Q: The target is a DUF3783 domain-containing protein from Lachnospiraceae: MEQSKILLYNLKSAKGSKIEKLCKRLSIEVKHVVEEEYLNSIGNLAGTLEKKEDNQLNGRTEEAFQDEMFIMVNFTDSLLDQFLKEYRKTHIDSVSLRAIMTPNNQVWNSYELYHELCRERDAMKAFE

The starting nanobody, numbered sequentially like the target, is: EVQLVESGGGLVQAGGSLRLSCVASGIPLKRYPTAWYRQPPGNERDWVATIYDGKTYYADSVKGRFTVSRDNAKNTLYLQMNSLEPEDTATYYCWDYLYVIWGQGTLVTVSS

The predicted pose of the binder on its target:
Amino acid sequence: MEQSKILLYNLKSAKGSKIEKLCKRLSIEVKHVVEEEYLNSIGNLAGTLEKKEDNQLNGRTEEAFQDEMFIMVNFTDSLLDQFLKEYRKTHIDSVSLRAIMTPNNQVWNSYELYHELCRERDAMKAFE
Amino acid sequence: EVQLVESGGGLVQAGGSLRLSCVASGIPLKRYPTAWYRQPPGNERDWVATIYDGKTYYADSVKGRFTVSRDNAKNTLYLQMNSLEPEDTATYYCWDYLYVIWGQGTLVTVSS
């Protein structure tokens, strides 16, 4: 049985607390990712990959980003729909950097995922 | 496996038309915004068009010439490109904002 998890970045705020309460109601495990873990693979942080698969990329001298971000892990289709619906209903301010962990991106570290999301963030704002 | 696969690119003369397709596997495209981007040779990727919540959005440079659409039953995103110009030459990519995934790209070359 796979536990649904959410990885939270820079969300130690009131917004983050609202997200945690929502996650608790939906039985989603919450992990606050700290800067020291940013070079670990997303899969390692989520508990789906072993540690020795983490260090395939060169990003280790980068300053830690401060933007809010979250990554959804092991969400079923129904849980994802429910989470997004409840997020809107509870009027929690949005987090523009958000993603689902996939087999493709689970091998990335947090910097790599962050940069992918930032590359497209400005385009996403044009639709909101 | 989660995958986006673009097709339909090729060589076309200015003024011509092409229709690009992006077939998604392992994710439903209708759930979140899905977009076309393009990368001209030697340049950054530029946003082209997005479909989200039944609405379509276009970059100013392609407005009136390009149409994005989605067939949810086929889990396929389309880009109809008309009145093509040499500056439309680029590799075109399909992108899903929630699953954070690109396709491999399909090359469009517009000759004068």

A: All structures and binding effects here are predicted by computation, and none is measured in a laboratory.

Q: If the binder's Tyr57→Phe and Val100→Ser were the only differences from the start, would binding remain the same?

A: No, it is predicted to decrease. In the starting design, Tyr57 in CDR2 rests on target Phe127, and Val100 in CDR3 sits against target Ala99, Trp108, Leu113 and Leu117. Polar serine plausibly suits that greasy patch poorly, but the variant has no reliable pose and either replacement could be responsible. The starting design remains the current lead.

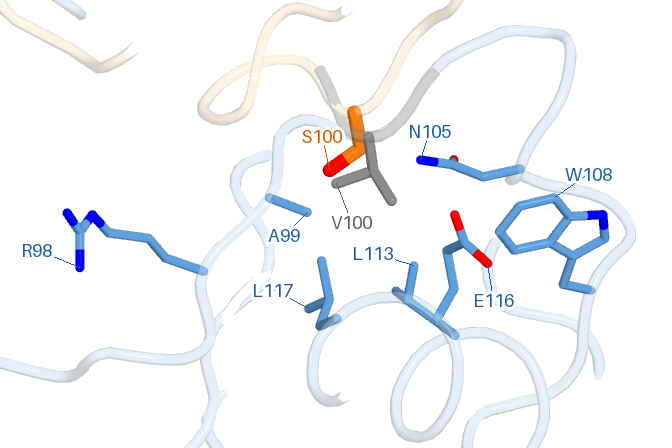
Val100→Ser near target Ala99, Trp108, Leu113 and Leu117, with the old side chain gray, the new one orange and target residues blue. Only one of the repeated predictions is pictured each time, with dashes for its possible hydrogen bonds; some don't hold up in repeat predictions, and the text doesn't count them.

Q: If Lys30→Arg went into the binder, would the complex be more or less stable?

A: Less stable, by prediction. Lys30 in CDR1 has no consistent contact with the target, and the arginine variant cannot be placed with confidence. The charge is unchanged and the contacts offer no explanation. Lys30 stays.

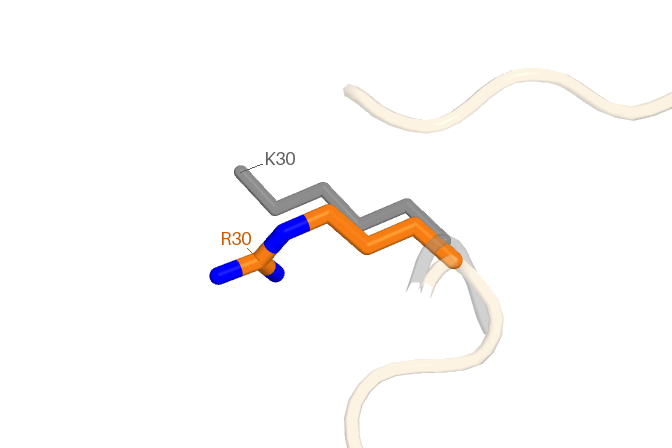
Lys30→Arg, with no target residue near enough to be drawn.

Q: Does a variant with Arg31→Tyr, Pro33→Ala and Tyr57→Lys hold the target more tightly?

A: Seemingly yes, and the predicted gain is large. In CDR1, Arg31 forms a salt bridge with target Asp81. Tyrosine instead lies against target Leu80, Asp81 and Leu84 and hydrogen-bonds to the backbone of target Asp77, so its ring and hydroxyl may suit this partly greasy helix better. Ala33 keeps proline's contact with target Met124, while Lys57 adds target Ala126 to the existing contact with Phe127.

Elsewhere, binder Tyr32 reaches target Arg98, and binder Lys55 meets target Phe127 as binder Trp47 leaves it. The credit cannot be divided, and all three replacements enter the current lead.

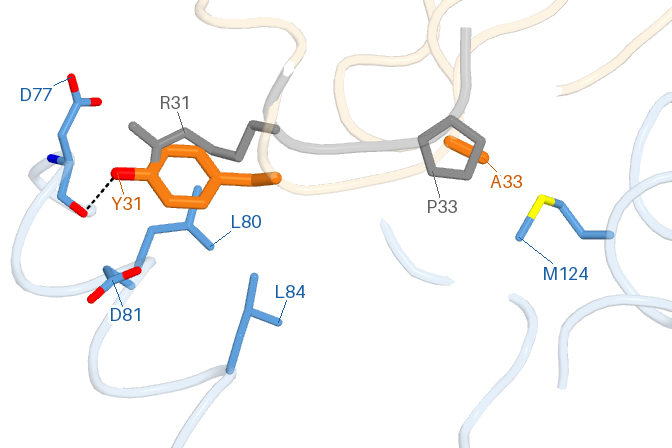
Arg31→Tyr and Pro33→Ala beside target Asp77, Leu80, Asp81, Leu84 and Met124.

Q: What verdict would you give Tyr32→Pro, Tyr52→Phe and Tyr99→Gly together?

A: Unfavourable; predicted binding goes down. Binder Tyr32 touches target Arg98 and Met124 and hydrogen-bonds to Glu128, whereas proline makes no lasting contact. In CDR3, Gly99 keeps a backbone hydrogen bond to target Asn105 but lacks tyrosine's packing against target Ile100 and Thr102. Phe52 in CDR2 retains target Phe127 and adds Met124. Losing the rings at 32 and 99 probably outweighs the contacts gained, and the current lead stands.

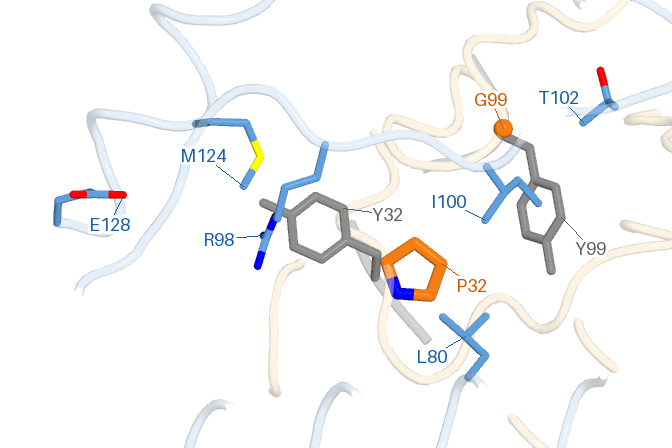
Tyr99→Gly and Tyr32→Pro with target Arg98, Ile100, Thr102, Met124 and Glu128.

Q: Would you expect Lys30→Arg, Tyr31→His and Ala33→Pro to help the binder engage the target?

A: No, they are expected to hinder it. Arg30 gains a salt bridge with target Asp81. His31 hydrogen-bonds to that same residue and keeps tyrosine's packing, but loses the bond to the backbone of target Asp77. Pro33 gives up alanine's contact with target Met124. These CDR1 losses may outweigh the new charge pair, so none of the replacements is kept.

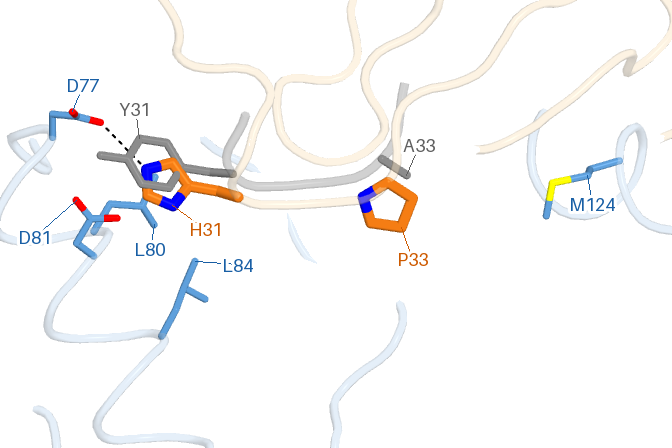
Tyr31→His and Ala33→Pro near target Asp77, Leu80, Asp81, Leu84 and Met124.

Q: Does Trp95→Arg represent an improvement in binding?

A: Yes, a predicted improvement. At the base of CDR3, tryptophan simply leans on target Glu120. Arginine forms salt bridges with target Glu116 and Glu120 and hydrogen-bonds to the Glu116 backbone. A positive charge appears to suit this acidic stretch of helix, despite target Arg119 nearby and the loss of hydrogen bonds from binder Tyr37, Tyr99 and Trp102. Binder Tyr52 also reaches target Met124. Arg95 joins the current lead.

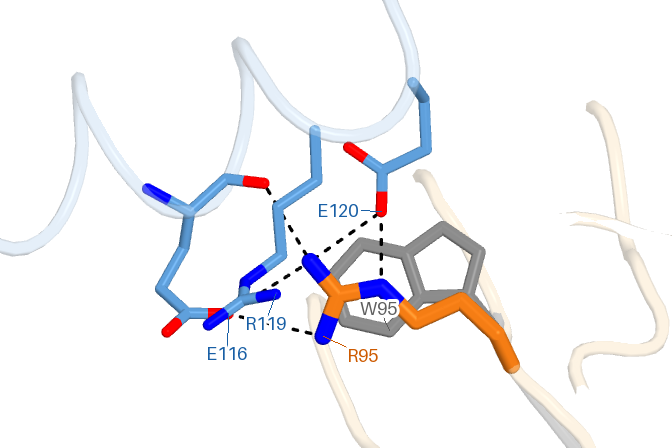
Trp95→Arg facing target Glu116, Arg119 and Glu120.

Q: If Tyr52→Gln were the only difference from the current lead, would binding remain the same?

A: No, the model has it decreasing. Binder Tyr52 spans target Met124 and Phe127, while glutamine reaches only Phe127. A flat ring probably covers these hydrophobic side chains better than a polar amide does. Binder Trp102 regains its hydrogen bond to target Glu116, apparently without making up the difference. Tyr52 stays.

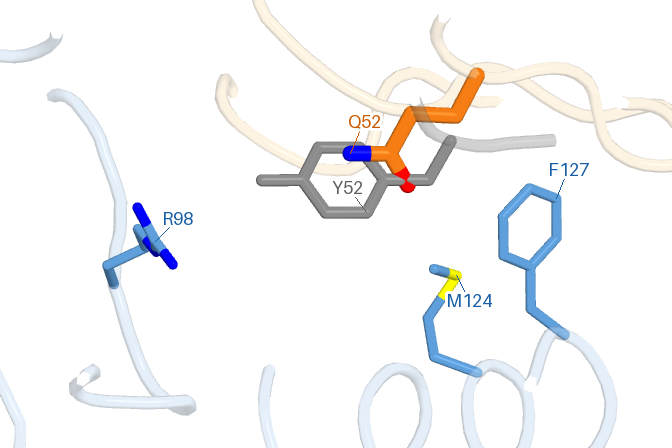
Tyr52→Gln beside target Arg98, Met124 and Phe127.

Q: With Leu98→Thr in the binder, would the complex be more or less stable?

A: Much less stable, according to the prediction. Leu98 in CDR3 lies along a target strand, touching Arg98, Ala99 and Ile100, and its backbone hydrogen-bonds to that of Ile100. No dependable pose emerges with threonine. Being shorter, more polar and branched next to the backbone, it may fit this spot poorly. Leucine is retained.

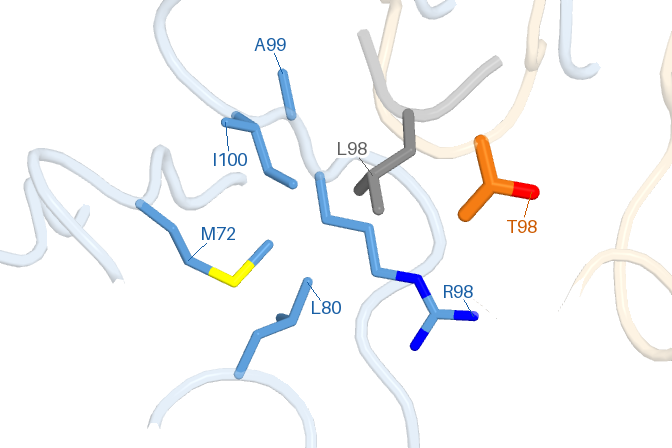
Leu98→Thr among target Met72, Leu80, Arg98, Ala99 and Ile100.

Q: Does the variant carrying Thr50→Lys and Tyr97→Glu hold on more tightly?

A: Seemingly not; its predicted grip loosens sharply. In the current lead, Thr50 in CDR2 touches target Phe127, and Tyr97 in CDR3 covers target Glu120 and Met124. The variant's position is uncertain. Glutamate might be repelled by target Glu120, and lysine might crowd Phe127, but their effects cannot be separated. Both are dropped.

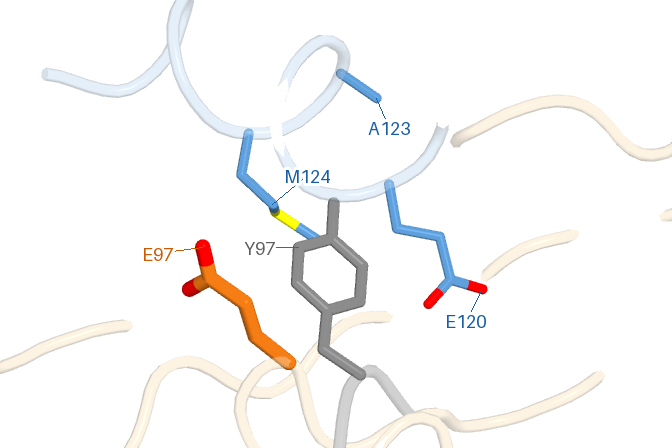
Tyr97→Glu near target Glu120, Ala123 and Met124.

Q: What is your verdict on Tyr32→Arg, Thr50→Asp and Tyr52→Trp?

A: Strongly unfavourable; computed binding goes far down. The original binder residues together cover target Arg98, Met124 and Phe127, and the variant yields no trustworthy pose. Possible causes include a positive charge facing target Arg98, a negative charge against target Phe127 and an oversized ring at binder position 52. The current lead is unchanged.

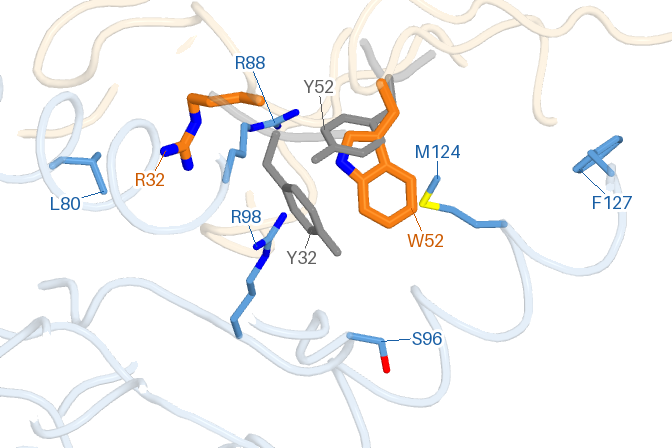
Tyr52→Trp and Tyr32→Arg near target Arg98, Met124 and Phe127.

Q: Would you expect Lys57→Met to help engagement?

A: No, predicted engagement seems unaffected. Both binder side chains rest on target Ala126 and Phe127. This suggests that the long, flexible chain does the packing and lysine's charge matters little. Lys57 remains.

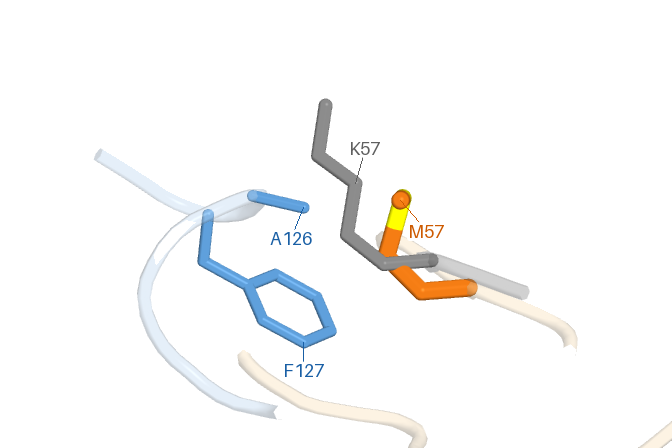
Lys57→Met against target Ala126 and Phe127.

Q: Do Tyr32→Leu and Lys55→Tyr amount to an improvement?

A: No, a large predicted regression. In the current lead, Tyr32 contacts target Arg98 and Met124, and Lys55 in CDR2 contacts target Phe127. The variant has no convincing placement. Proline, arginine and leucine at 32 all appear in poorer designs, hinting that the tyrosine matters, though each comes with other replacements. Neither change is adopted.

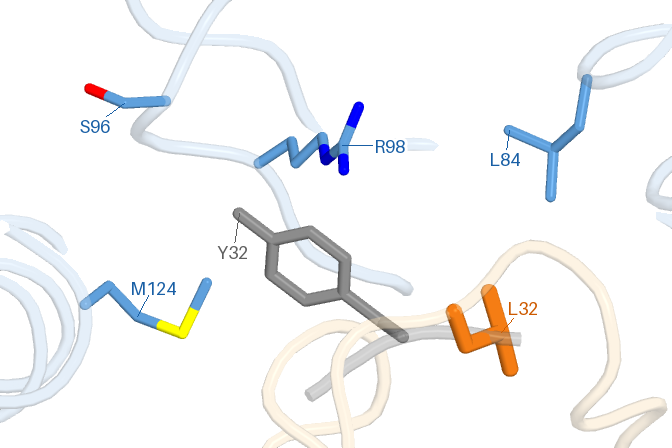
Tyr32→Leu near target Leu84, Ser96, Arg98 and Met124.

Q: If only Lys55→Arg and Tyr97→Gln distinguished a variant from the current lead, would binding remain the same?

A: No, it is predicted to increase. Arg55 keeps lysine's packing on target Phe127 and adds a hydrogen bond to its backbone, a natural partner for arginine's polar tip. Gln97 trades tyrosine's packing on target Glu120 and Met124 for a hydrogen bond to the backbone of target Leu117. Binder Thr50 also bonds to target Glu120, while binder Tyr99 leaves target Thr102. The new hydrogen bonds may explain the gain, and both replacements go forward.

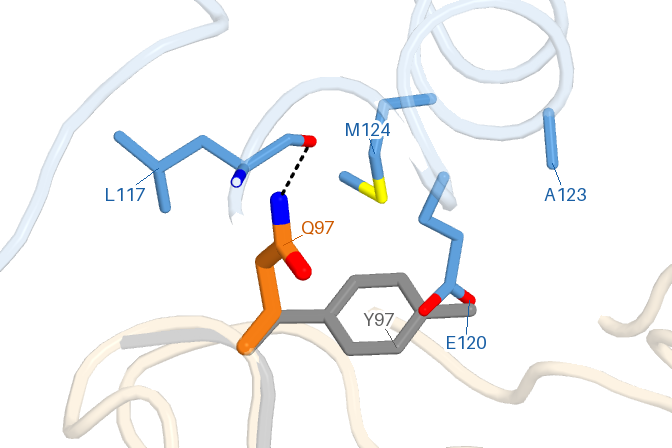
Tyr97→Gln beside target Leu117, Glu120, Ala123 and Met124.

Q: If Pro28→Asn and Gln97→Tyr went in, would the complex be more or less stable?

A: More stable, as modelled. Pro28 in CDR1 has no steady partner, and asparagine only grazes target Asp77. The restored Tyr97 gives up glutamine's hydrogen bond to target Leu117 but lies across target Glu120, Ala123 and Met124. Binder Tyr31 regains its bond to the target Asp77 backbone and binder Tyr99 returns to target Thr102, although Thr50's hydrogen bond and some other contacts disappear.

The ring's broader coverage may help, which would point to Arg55 as the useful part of the previous round, but neither round isolates a replacement. Asn28 and Tyr97 enter the current lead.

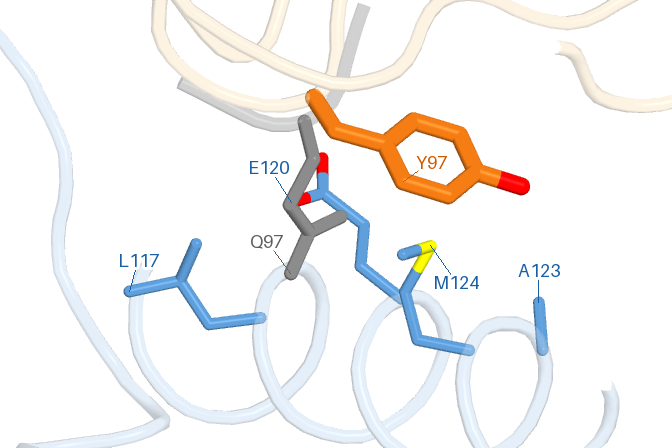
Gln97→Tyr beside target Leu117, Glu120, Ala123 and Met124.

Q: Does the variant with Tyr97→Ser and Leu98→Met grip the target more tightly?

A: Seemingly not; its predicted grip is far looser. Ser97 hydrogen-bonds to target Glu120 but loses the ring's packing along that helix. Met98 keeps its packing and backbone bond with target Ile100, yet exchanges target Arg98 and Ala99 for Met72. Reduced packing at either CDR3 position could be the cause. The current lead holds.

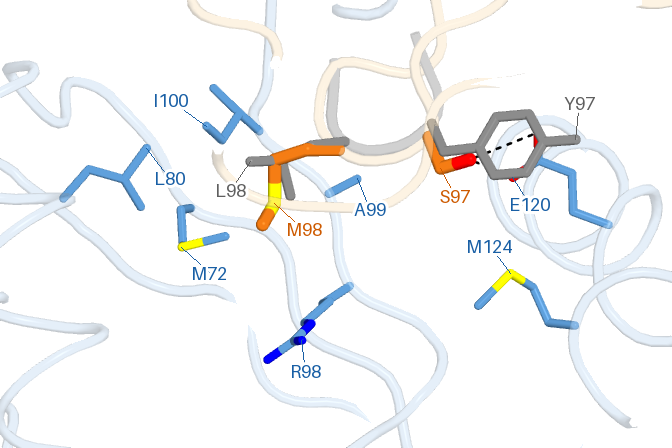
Leu98→Met and Tyr97→Ser with target Met72, Arg98, Ala99, Ile100, Glu120 and Met124.

Q: What verdict would you give Asn28→Tyr with Leu98→Ile?

A: Very unfavourable; predicted binding drops steeply. Tyr28 makes fuller contact with target Asp77 than asparagine does, and Ile98 keeps leucine's contacts while adding target Met72. Elsewhere, binder Arg95 loses packing on target Glu120 and approaches the like-charged target Arg119, and binder Val100 leaves target Glu116. These shifts hardly explain so large a fall. Leucine's exact shape may matter, but Tyr28 could also be responsible. Neither is kept.

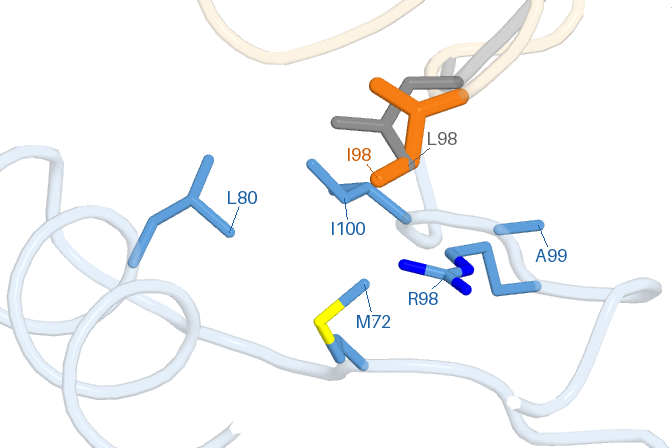
Leu98→Ile among target Met72, Leu80, Arg98, Ala99 and Ile100.

Q: Which design is best overall?

A: The current lead, carrying Pro28→Asn, Arg31→Tyr, Pro33→Ala, Lys55→Arg, Tyr57→Lys and Trp95→Arg. It is predicted to bind far better than the start, with a confidently modelled interface. Its sequence is: EVQLVESGGGLVQAGGSLRLSCVASGINLKYYATAWYRQPPGNERDWVATIYDGRTKYADSVKGRFTVSRDNAKNTLYLQMNSLEPEDTATYYCRDYLYVIWGQGTLVTVSS

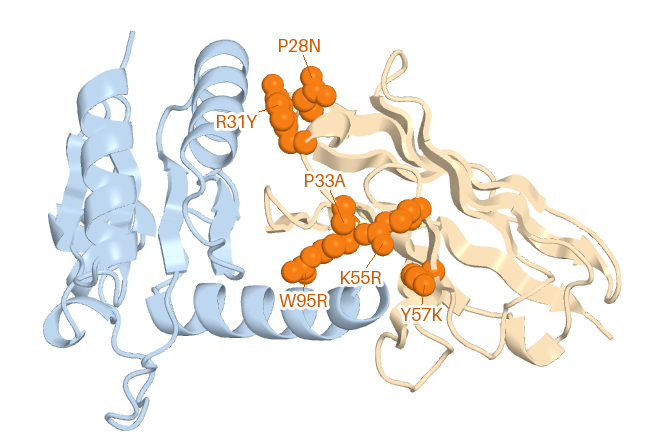
The whole final complex, with the target pale blue, the binder pale orange and side chains that differ from the start as orange spheres.

Q: What does this target want from a binder?

A: In CDR3, the predictions favour arginine at 95 facing target Glu116 and Glu120, and leucine at 98 paired with the target strand at Ile100. Single replacements support both choices. The best design surrounds them with hydrophobic packing: Tyr97 along the target helix, Tyr99 against target Ile100 and Thr102, and Val100 against target Trp108 and Leu113.

In CDR2, they favour covering target Met124 and Phe127 with a ring at 52, alongside small Thr50, Arg55 bonding to the target backbone, and a long chain at 57, either lysine or methionine. In CDR1, on evidence from grouped replacements, they favour Tyr31 against the target's Asp77 to Leu84 helix, Tyr32 by target Arg98, and small Ala33 by target Met124.

They argue against threonine at binder position 98, glutamine at 52 and arginine at 30. Less certainly, they discourage other substitutes for Leu98, charge at 50, an acid at 97, removing the rings at 32 or 99, and serine at 97 or 100.